# Substitutions in a Helical Minibinder Against Ribosome-Binding Factor A

## The site and the starting design

A phenylalanine stands out on one helix of ribosome-binding factor A, where two different helices of the binder reach it at once. The target is a bacterial protein from the Terrabacteria group, and the chain used here may be only one domain of it. This protein helps the small ribosomal subunit mature. The binder is a minibinder of 72 residues. All structures and effects described here are computed from modelled interfaces; none is measured by experiment.

Target sequence: MRWWRLKMPKSRNLSRNESLMLRHLSEIISYKVGDPSLGLATVSAVELTRDYSYAKVYISFLGDGDVEAKMEILNNASGFIRHELSQKMNIRKTPELRFIYDDTFERVAKLDELLKRTKK

Starting binder sequence: SFIEEIEDYIKFAESFKHPELKRMALRLLNAALRFAEIAKKKRSKKAYEEAKKEFKAAKKVLKRLEELEANQ

The two are predicted to dock like this:
Amino acid sequence: MRWWRLKMPKSRNLSRNESLMLRHLSEIISYKVGDPSLGLATVSAVELTRDYSYAKVYISFLGDGDVEAKMEILNNASGFIRHELSQKMNIRKTPELRFIYDDTFERVAKLDELLKRTKK
Amino acid sequence: SFIEEIEDYIKFAESFKHPELKRMALRLLNAALRFAEIAKKKRSKKAYEEAKKEFKAAKKVLKRLEELEANQ
């Protein structure tokens, strides 16, 4: 009987840390940022640089609202959020956080609407 | 459970090759998973409904991925 160990090509510390950051940032943003004007928000993706200097944090919001105002709340809280993250990750260098609005839901909804029009 | 179903779809989505559509599906599934966990923890009907909306959108993208990659 032969044994093959298939190595995942993207099984890196970077990918693992992106997944962990996504979970921790989701908790911090959902439960610890206490601005009611933010409403309910969560993290849909994290893209960490290889040297850990920066992380793009993609944000999804519940409901309608002024996205620009909500993004400003997150940016103003970035120091607090980064501090909370540093206590959970136990890594030598905690990245600076760049919050990015995730418009994927709107893009899919618009594509679906366009496809319905072309079928007529 | 609903959370377990979303987690299974994340694994399924990771099997596709098309980089842009795969990224879109995973972002929607991650958002769905996070809102579903919030809904469970806070007993939030609004978060649960949002999780369902995100999950439905993700399944539309995955259906498109299946169609595109079925001939490969």
């Amino acid at each position: 009987m032969r044994w093959w160990r298939l190595k995942m090509p993207k099984s890196r510390n970077l990918s693992r840390n992106e997944s962990l950051m996504l979970r921790h940032l989701s908790e911090i943003i959902s439960y610890k940022v206490g601005d009611p004007s933010l409403g309910l928000a969560t993290v849909s993706a994290v893209e960490l640089t290889r040297d850990y200097s920066y992380a793009k944090v993609y944000i999804s919001f519940l409901g309608d609202g002024d996205v620009e105002a909500k993004m400003e709340i997150l940016n103003n809280a970035s120091g607090f959020i980064r501090h909370e993250l540093s206590q959970k990750m136990n890594i030598r260098k905690t990245p600076e956080l760049r919050f990015i609005y995730d418009d994927t839901f709107e893009r899919v909804a618009k594509l679906d609407e366009l496809l319905k029009r072309t079928k007529k | 459970s609903f959370i377990e179903e979303i987690e299974d779809y994340i694994k399924f989505a990771e099997s596709f090759k098309h980089p842009e559509l795969k990224r879109m599906a995973l972002r929607l599934l991650n958002a769905a998973l996070r809102f579903a966990e919030i809904a469970k923890k806070k007993r939030s009907k609004k978060a649960y409904e949002e999780a369902k909306k995100e999950f439905k959108a993700a399944k539309k993208v995955l259906k498109r991925l299946e169609e595109l990659e079925a001939n490969q």

The phenylalanine is Phe105 of the target. In the starting design it is contacted by Leu28 on the binder's helix 2 and by Lys53 and Ala57 on helix 3. Around it the site is mixed. Target strands supply Thr42, Ser44, Ala45, Tyr58 and Ser60, and nearby loops add Leu40 and Leu62. Charged target residues lie around this surface: Glu27, Glu47, Arg107 and Asp112. Each mutant below is compared with the baseline, meaning the best design so far.

## F35Q

The substitution replaces Phe35, on helix 2 of the binder. In the baseline its ring lies against Leu40, Thr42, Ser60 and Leu62 of the target.

The F35Q substitution is predicted to reduce affinity for the target by a large margin, so the baseline stays as it is. The model gives no reliable placement for the mutant, and no new contacts can be read from it. A likely reason is that glutamine is polar and lacks the aromatic ring that covers the two target leucines.

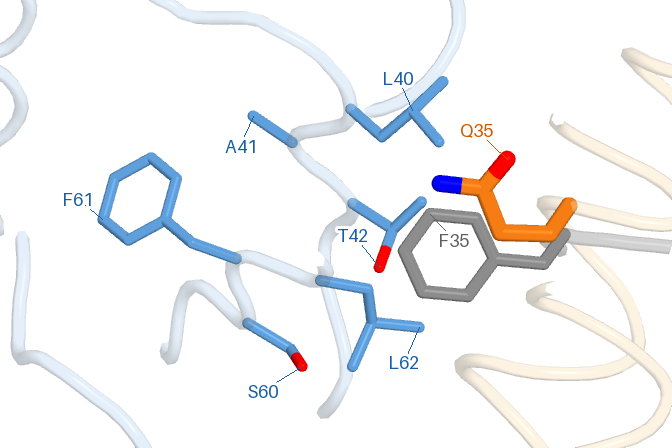
Close-up of F35Q with target residues Leu40, Thr42, Ser60 and Leu62; the old side chain is gray, the new one orange and the target's residues blue. Dashes in these pictures mark polar contacts in a single prediction; only those that persist from model to model count as bonds in the text.

## R27V

Arg27, also on helix 2 of the binder, is replaced by valine. The arginine packs against Ala45 and Tyr58 of the target and forms a salt bridge with the target's Glu47.

The R27V form of the binder is predicted to grip the target far less tightly, and the baseline is kept. Again the binder cannot be placed with confidence. Valine is shorter and uncharged, so it cannot pair with Glu47, which probably accounts for at least part of the loss.

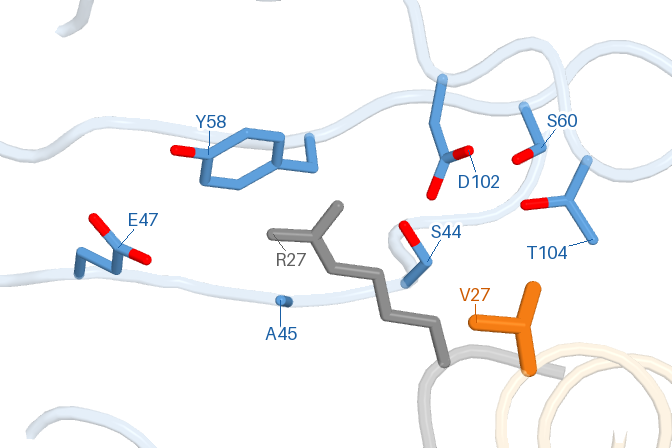
Close-up of R27V with target residues Ala45, Glu47 and Tyr58.

## A31H + K41M

Two helix 2 residues change together. Ala31 makes only slight contact with Thr42, Ser44 and Ser60 of the target, while Lys41 lies against the target's Tyr31.

Taken together, the two changes give a mutant that may well bind the target much less tightly than the baseline, according to the prediction. The baseline is unchanged. No dependable pose emerges, and the two effects cannot be separated. Histidine is much bulkier than alanine, so crowding at position 31 is one plausible cause.

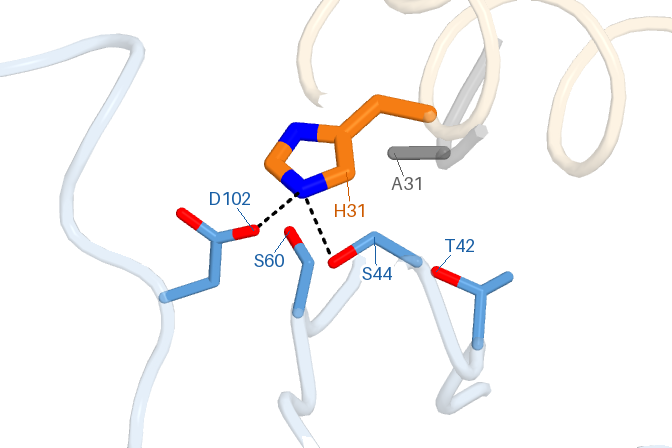
Close-up of A31H with target residues Thr42, Ser44 and Ser60.

## E20D + A57E

Glu20, on helix 2, forms a salt bridge with the target's Arg107. Ala57, on helix 3, packs against the target's Phe105. Both become acidic residues of a different length from the original side chain.

The complex between the target and the E20D + A57E mutant is predicted to bind less tightly than the baseline, which is retained. Asp20 no longer holds any steady contact with the target, while Glu57 still packs on Phe105. Elsewhere, Met24 gains contact with Val108 and Lys60 loses its packing on Asp112. Aspartate is shorter than glutamate, which may explain the lost salt bridge, but the pair does not show which change matters more.

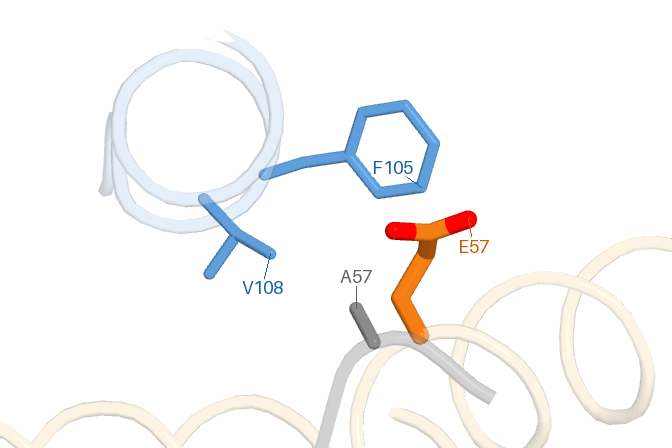
Close-up of A57E with target residues Phe105 and Val108.

## A57G + K60V

Both substitutions fall on helix 3 of the binder. Ala57 packs on Phe105 of the target, and Lys60 both packs on the target's Asp112 and forms a salt bridge with it.

Swapped into the baseline, the A57G + K60V change is predicted to impair binding to the target severely, and it is not carried forward. Gly57 keeps only a faint contact with Val108. Val60 packs on Val108 and Asp112, and Leu28 also reaches Val108. The likely costs are the side chain removed from beside Phe105 and the charge pair lost at Asp112, in proportions that cannot be told apart.

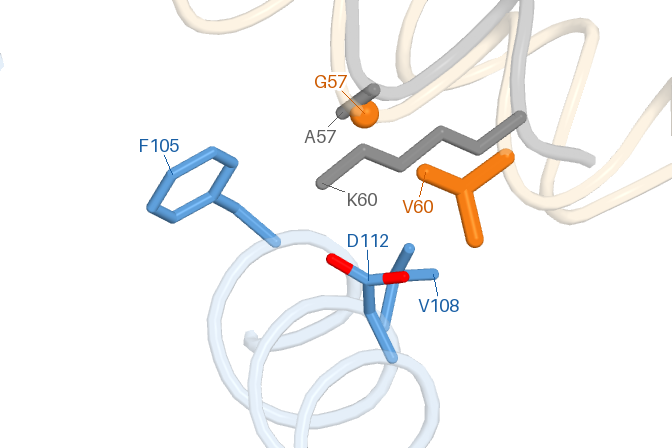
Close-up of K60V and A57G with target residues Phe105, Val108 and Asp112.

## L28I + A47G

Leu28, on helix 2, packs on Thr104 and Phe105 of the target. Ala47, on helix 3, touches the target's Leu40 only lightly.

The L28I + A47G substitution is predicted to reduce affinity for the target strongly, leaving the baseline in place. The mutant has no trustworthy modelled pose, so the contacts offer no explanation. Nor can the loss be assigned to either residue.

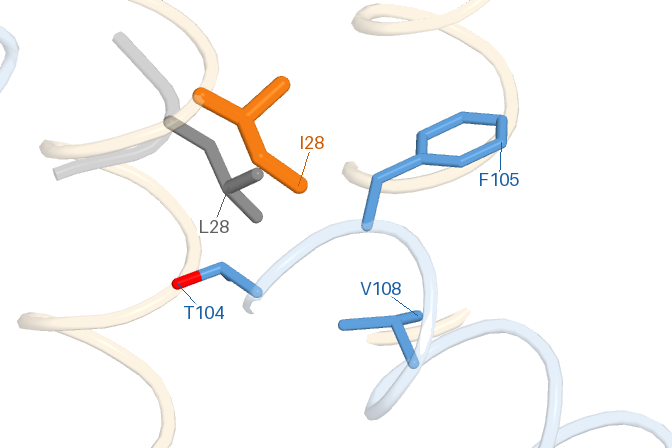
Close-up of L28I with target residues Thr104, Phe105 and Val108.

## K41R + A57L

Lys41, on helix 2, lies against the target's Tyr31. Ala57, on helix 3, packs on the target's Phe105. The first substitution keeps the positive charge; the second enlarges a small nonpolar side chain.

The K41R + A57L form of the binder is predicted to grip the target more tightly, and it becomes the new baseline. Arg41 keeps Tyr31 and adds a salt bridge with Glu27, while Leu57 covers Phe105, Val108 and Ala109. Met24 and Leu28 gain contact with Val108, Glu54 gains Phe105, and Met24 gives up Arg107. The added nonpolar surface and the new charge pair both fit the gain, but their shares remain unknown.

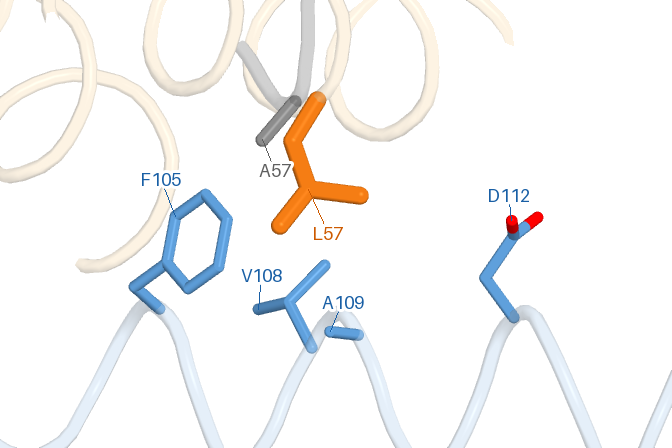
Close-up of A57L with target residues Phe105, Val108, Ala109 and Asp112.

## R27I + R34S

Both arginines sit on helix 2 of the binder. Arg27 packs on Ala45 and Tyr58 and pairs with Glu47 of the target; Arg34 packs on the target's Leu22, Ser26 and Thr42.

Taken together, these changes may well leave the binder holding the target far less tightly than the baseline does, in the model's estimate. The baseline stands. The binder shifts on the surface: Ile27 now packs on Arg107 and Ser34 keeps only Thr42. Glu20 moves to Leu114 and Arg117, and Leu21 to Thr118, while Met24 loses Thr104 and Val108 and Leu28 loses Thr104. Losing the charge that pairs with Glu47 is a probable contributor, though R34S may also play a part.

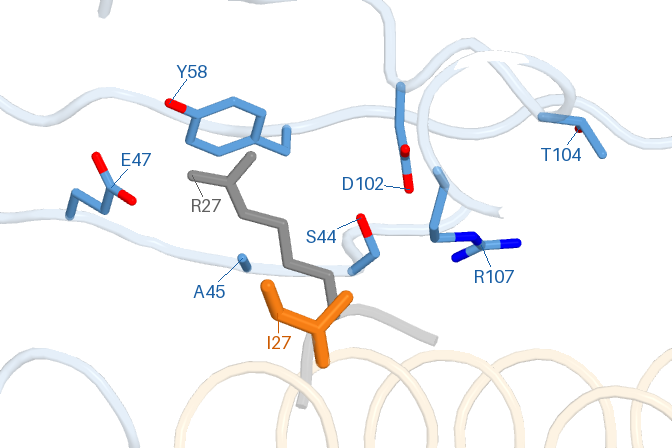
Close-up of R27I with target residues Ala45, Glu47, Tyr58 and Arg107.

## R41W + K46I

Arg41, on helix 2, pairs with the target's Glu27 and packs on its Tyr31. Lys46, at the helix 3 side of the binder, only brushes the target's Leu62.

The complex between the target and the R41W + K46I mutant is predicted to bind much less tightly than the baseline, which remains in use. Trp41 still packs on Tyr31 but no longer pairs with Glu27, and Ile46 now packs on Leu62. These contacts do not account for so large a loss, and the pair leaves its source open.

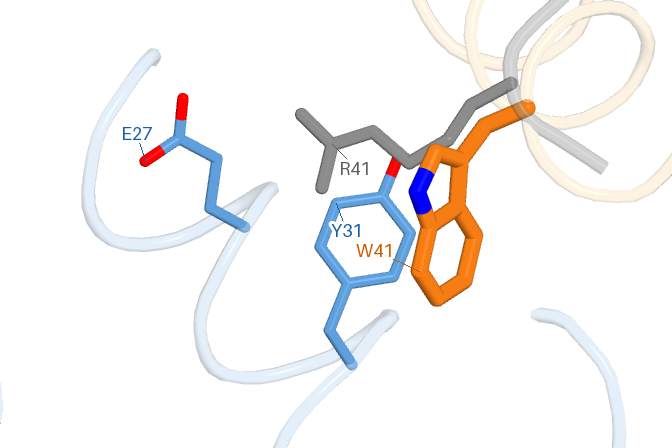
Close-up of R41W with target residues Glu27 and Tyr31.

## M24D

Met24, on helix 2, packs on Thr104 and Val108 of the target. The substitution exchanges this flexible nonpolar side chain for a short acidic one.

Swapped into the baseline, the M24D change is predicted to boost binding to the target greatly, and the mutant is the new baseline. Asp24 still packs on Thr104 and Val108, and it adds a salt bridge with Arg107. Val61 loses its contact with Val108. Because this substitution stands alone, the gain belongs to it, and the likeliest reason is the opposite charge placed beside Arg107.

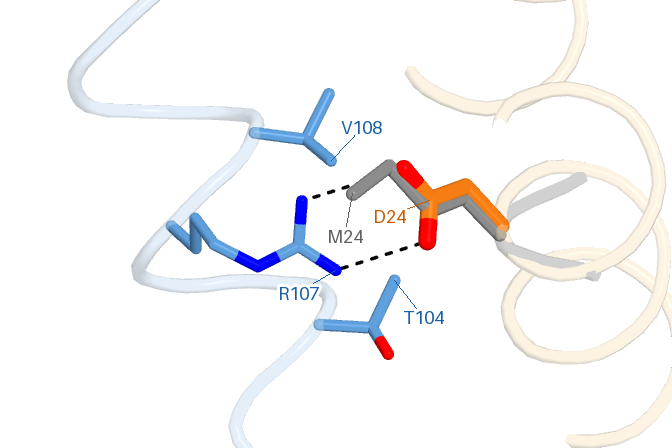
Close-up of M24D with target residues Thr104, Arg107 and Val108.

## A31K

Ala31, on helix 2, makes light contact with Thr42, Ser44 and Ser60 of the target. Lysine is much longer and carries a charge.

The A31K substitution is predicted to reduce affinity for the target by a wide margin, so the baseline is unchanged. Lys31 packs on Ser60, Arg27 gains Thr104 and Arg41 gains a hydrogen bond to Tyr31. In exchange, Asn30 loses both its packing on Ser44 and its hydrogen bond to that residue's backbone, and Arg34 loses Ser26. The long side chain probably crowds this close part of the interface.

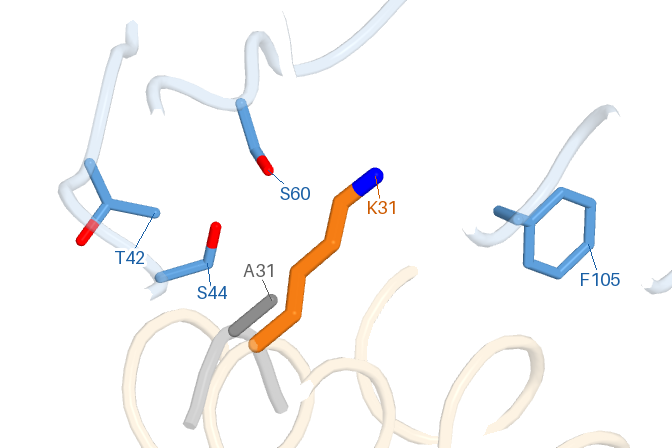
Close-up of A31K with target residues Thr42, Ser44, Ser60 and Phe105.

## R34G + L62I

Arg34, on helix 2, packs on Leu22, Ser26 and Thr42 of the target. Leu62, on helix 3, has no steady contact with the target.

The R34G + L62I form of the binder is predicted to grip the target more tightly, and it becomes the new baseline. Gly34 retains only a slight touch on Thr42, and Ile62 still makes no steady contact. Arg27 gains Thr104, Asn30 gains Leu22 and Phe35 gains Ala41. In the starting design Arg34 lies close to the target's Arg23, so removing a like charge may help, but the pair does not isolate that effect.

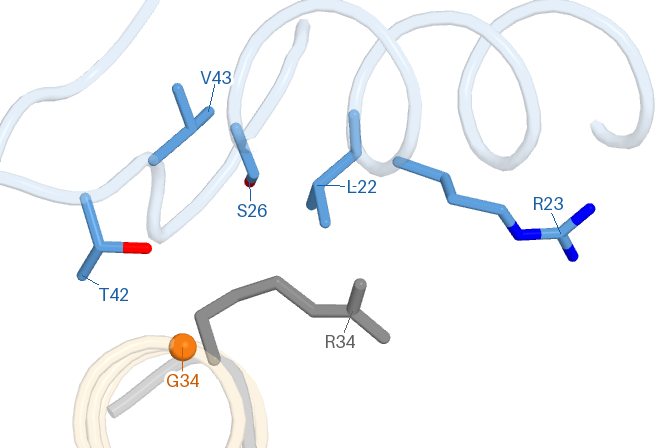
Close-up of R34G with target residues Leu22, Arg23, Ser26 and Thr42.

## N30R

Asn30, on helix 2, packs on Leu22 and Ser44 of the target and hydrogen-bonds to the backbone of Ser44. Arginine is longer and positively charged.

Taken alone, the N30R mutant may well bind the target about as tightly as the baseline, by this prediction, and the baseline is kept. Arg30 still packs on Leu22 and Ser44, but the hydrogen bond is gone. The retained packing may offset that loss.

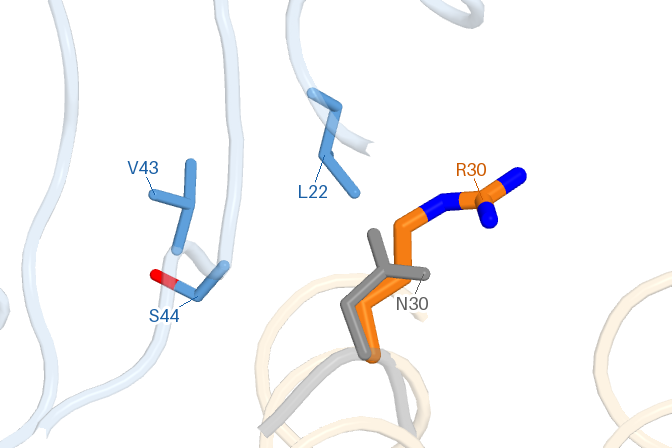
Close-up of N30R with target residues Leu22 and Ser44.

## A47I

Ala47, on helix 3, lightly touches Leu40 and Leu62 of the target. Isoleucine offers a larger nonpolar side chain at the same place.

The complex between the target and the A47I mutant is predicted to bind about as tightly as the baseline, which stays. Ile47 packs on Leu40, and Arg27 gains Ser44. Ile38 loses Leu40, Arg41 loses its salt bridge with Glu27, and Lys42 loses Tyr31. The added nonpolar contact is probably balanced by these losses.

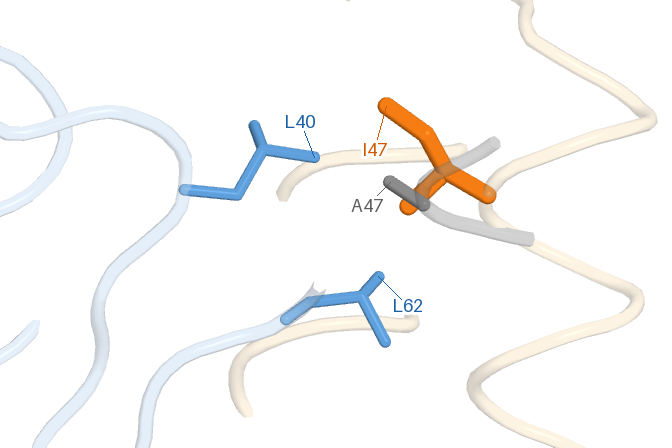
Close-up of A47I with target residues Leu40 and Leu62.

## E54R + K60Q

Both residues are on helix 3. Glu54 packs on the target's Phe105. Lys60 packs on and pairs with the target's Asp112, but also lies close to its Lys116, a like charge.

Swapped into the baseline, the E54R + K60Q change is not predicted to alter binding to the target appreciably, and the baseline is retained. Arg54 still packs on Phe105, while Gln60 only lightly touches Asp112 and Lys116. Neutral glutamine gives up an attraction and a repulsion together, which may be why little changes.

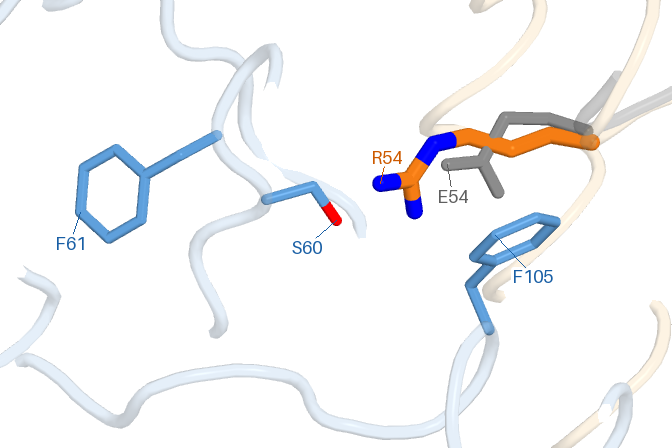
Close-up of E54R with target residues Ser60, Phe61 and Phe105.

## R41M + A47S

Arg41, on helix 2, pairs with Glu27 and packs on Tyr31 of the target. Ala47, on helix 3, makes slight contact with the target's Leu40 and Leu62.

The R41M + A47S substitution is predicted to be roughly neutral with respect to affinity for the target, and the baseline does not change. Met41 keeps Tyr31 but loses the salt bridge, and Ser47 touches the same two leucines as before. Lys42 gains a hydrogen bond to the backbone of Ser30, while Ile38 loses Tyr31. The contact kept with Tyr31 may be enough to hold this edge of the interface.

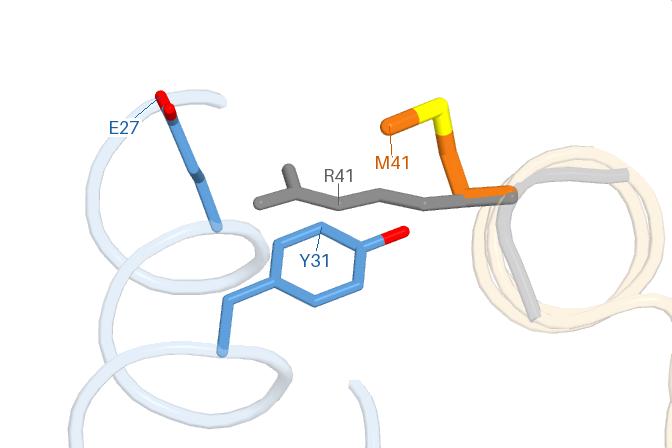
Close-up of R41M with target residues Glu27 and Tyr31.

## L28I + K53L

Leu28, on helix 2, packs on Thr104, Phe105 and Val108 of the target. Lys53, on helix 3, packs on Phe105 from the other side of the binder's helical pair.

The L28I + K53L form of the binder is predicted to grip the target about as tightly, so the baseline remains. Ile28 keeps all three contacts, and Leu53 keeps Phe105. The backbone of Glu37 gains a hydrogen bond to Tyr31, and Phe35 loses Ala41. Isoleucine and leucine are similar in size and polarity, which fits the small effect.

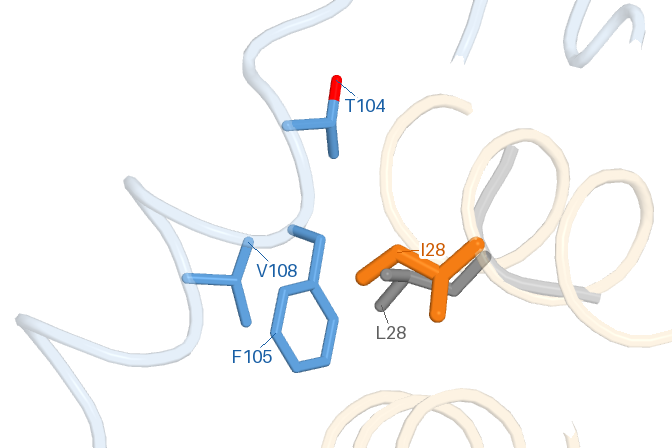
Close-up of L28I with target residues Thr104, Phe105 and Val108.

## A31N + K60D

Ala31, on helix 2, lies lightly against Thr42, Ser44 and Ser60 of the target. Lys60, on helix 3, pairs with the target's Asp112 and sits near its Lys116.

Taken together, these changes may well leave binding about as tight as in the baseline, as far as the model can tell, and the baseline is kept. Asn31 packs on Thr42 and hydrogen-bonds to Ser44 and Ser60, whereas Asp60 now sits near the like-charged Asp112. Arg27 gains Ser44 and a salt bridge with Asp102, and Lys56 comes close to Lys116. Phe35 loses Phe61, Ile38 loses Tyr31 and Arg41 loses Glu27. New polar contacts at position 31 may offset the poorer charge match at position 60.

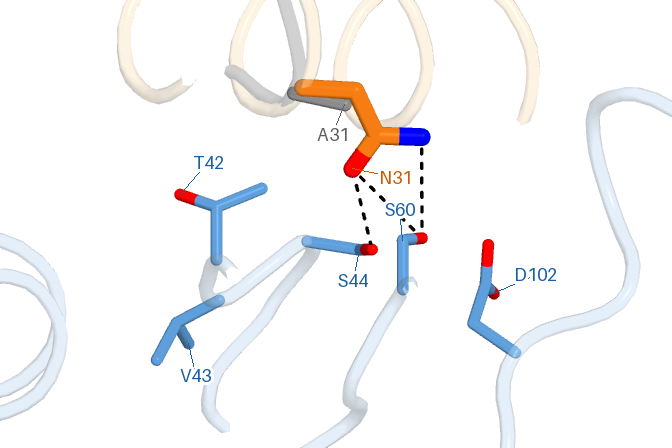
Close-up of A31N with target residues Thr42, Ser44, Ser60 and Asp102.

## L28Y + K60A

Leu28, on helix 2, packs on Thr104, Phe105 and Val108 of the target. Lys60, on helix 3, pairs with Asp112 and lies near Lys116.

The complex between the target and the L28Y + K60A mutant is predicted to bind far less tightly than the baseline, which is unchanged. The binder shifts: Tyr28 packs on Arg107 and hydrogen-bonds to its backbone, and Ala60 only brushes Leu115. Asp24 loses its packing on Thr104 and Val108, and Arg27 loses Thr104. The larger, more polar tyrosine probably fits poorly where leucine was, although K60A could contribute.

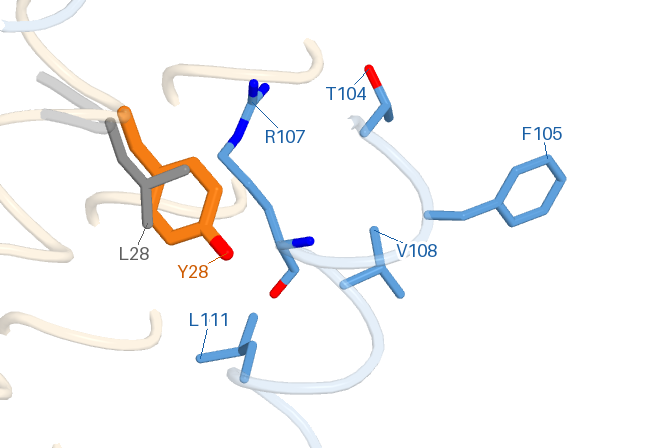
Close-up of L28Y with target residues Thr104, Phe105, Arg107 and Val108.

## The final design

The best design overall is the mutant reached with R34G + L62I. It differs from the starting design by M24D, R34G, K41R, A57L and L62I, and it is predicted to bind far more tightly than that design. Its modelled interface is confident.

Final binder sequence: SFIEEIEDYIKFAESFKHPELKRDALRLLNAALGFAEIAKRKRSKKAYEEAKKEFKLAKKVIKRLEELEANQ

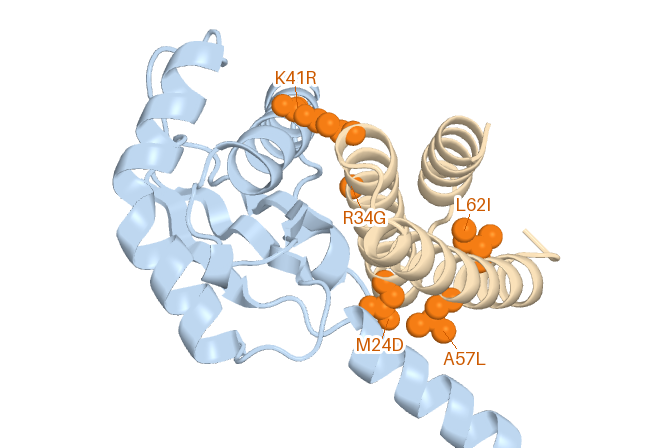
The whole final complex, with the target pale blue, the binder pale orange and the side chains that differ from the start shown as orange spheres.

## What this target wants from a binder

The predictions favor a helix 2 that combines charge pairing with nonpolar cover. Position 24 gives the clearest lesson: a short acidic side chain beside the target's Arg107 brings a large predicted gain on its own. Position 27 favors arginine, which reaches Glu47 and packs on Ala45 and Tyr58. Valine alone fails there, and isoleucine fails in a pair.

Position 35 favors a large aromatic side chain against Leu40, Thr42 and Leu62; polar glutamine is predicted to be very costly. Position 28 favors a branched nonpolar residue facing Thr104, Phe105 and Val108. Leucine serves well and isoleucine is tolerated in one pair, though another pair containing it fails. Tyrosine is best avoided, with the caution that it was tried only alongside K60A.

Position 31 favors a small side chain. Lysine alone is strongly unfavorable, histidine fails in a pair, and asparagine is tolerated in a pair. On helix 3, position 57 appears to want a medium-sized nonpolar residue such as leucine over Phe105, Val108 and Ala109; glycine and glutamate both appear in weaker mutants, but always with a second change.

Other positions look more forgiving. Position 30 accepts arginine and position 47 accepts isoleucine, each tested alone. Position 41 suits arginine, which can pair with Glu27, but methionine is tolerated in one pair, so that salt bridge seems dispensable. Position 60 accepts glutamine or aspartate in pairs, so its lysine is not strictly required. At position 34, glycine belongs to an improved pair and serine to a failed one, so neither residue can be judged alone.

In short, the predictions favor acid facing Arg107, arginine facing Glu47, and nonpolar side chains over Phe105 and the leucines. They advise against bulk at position 31 and against polar replacement of Phe35.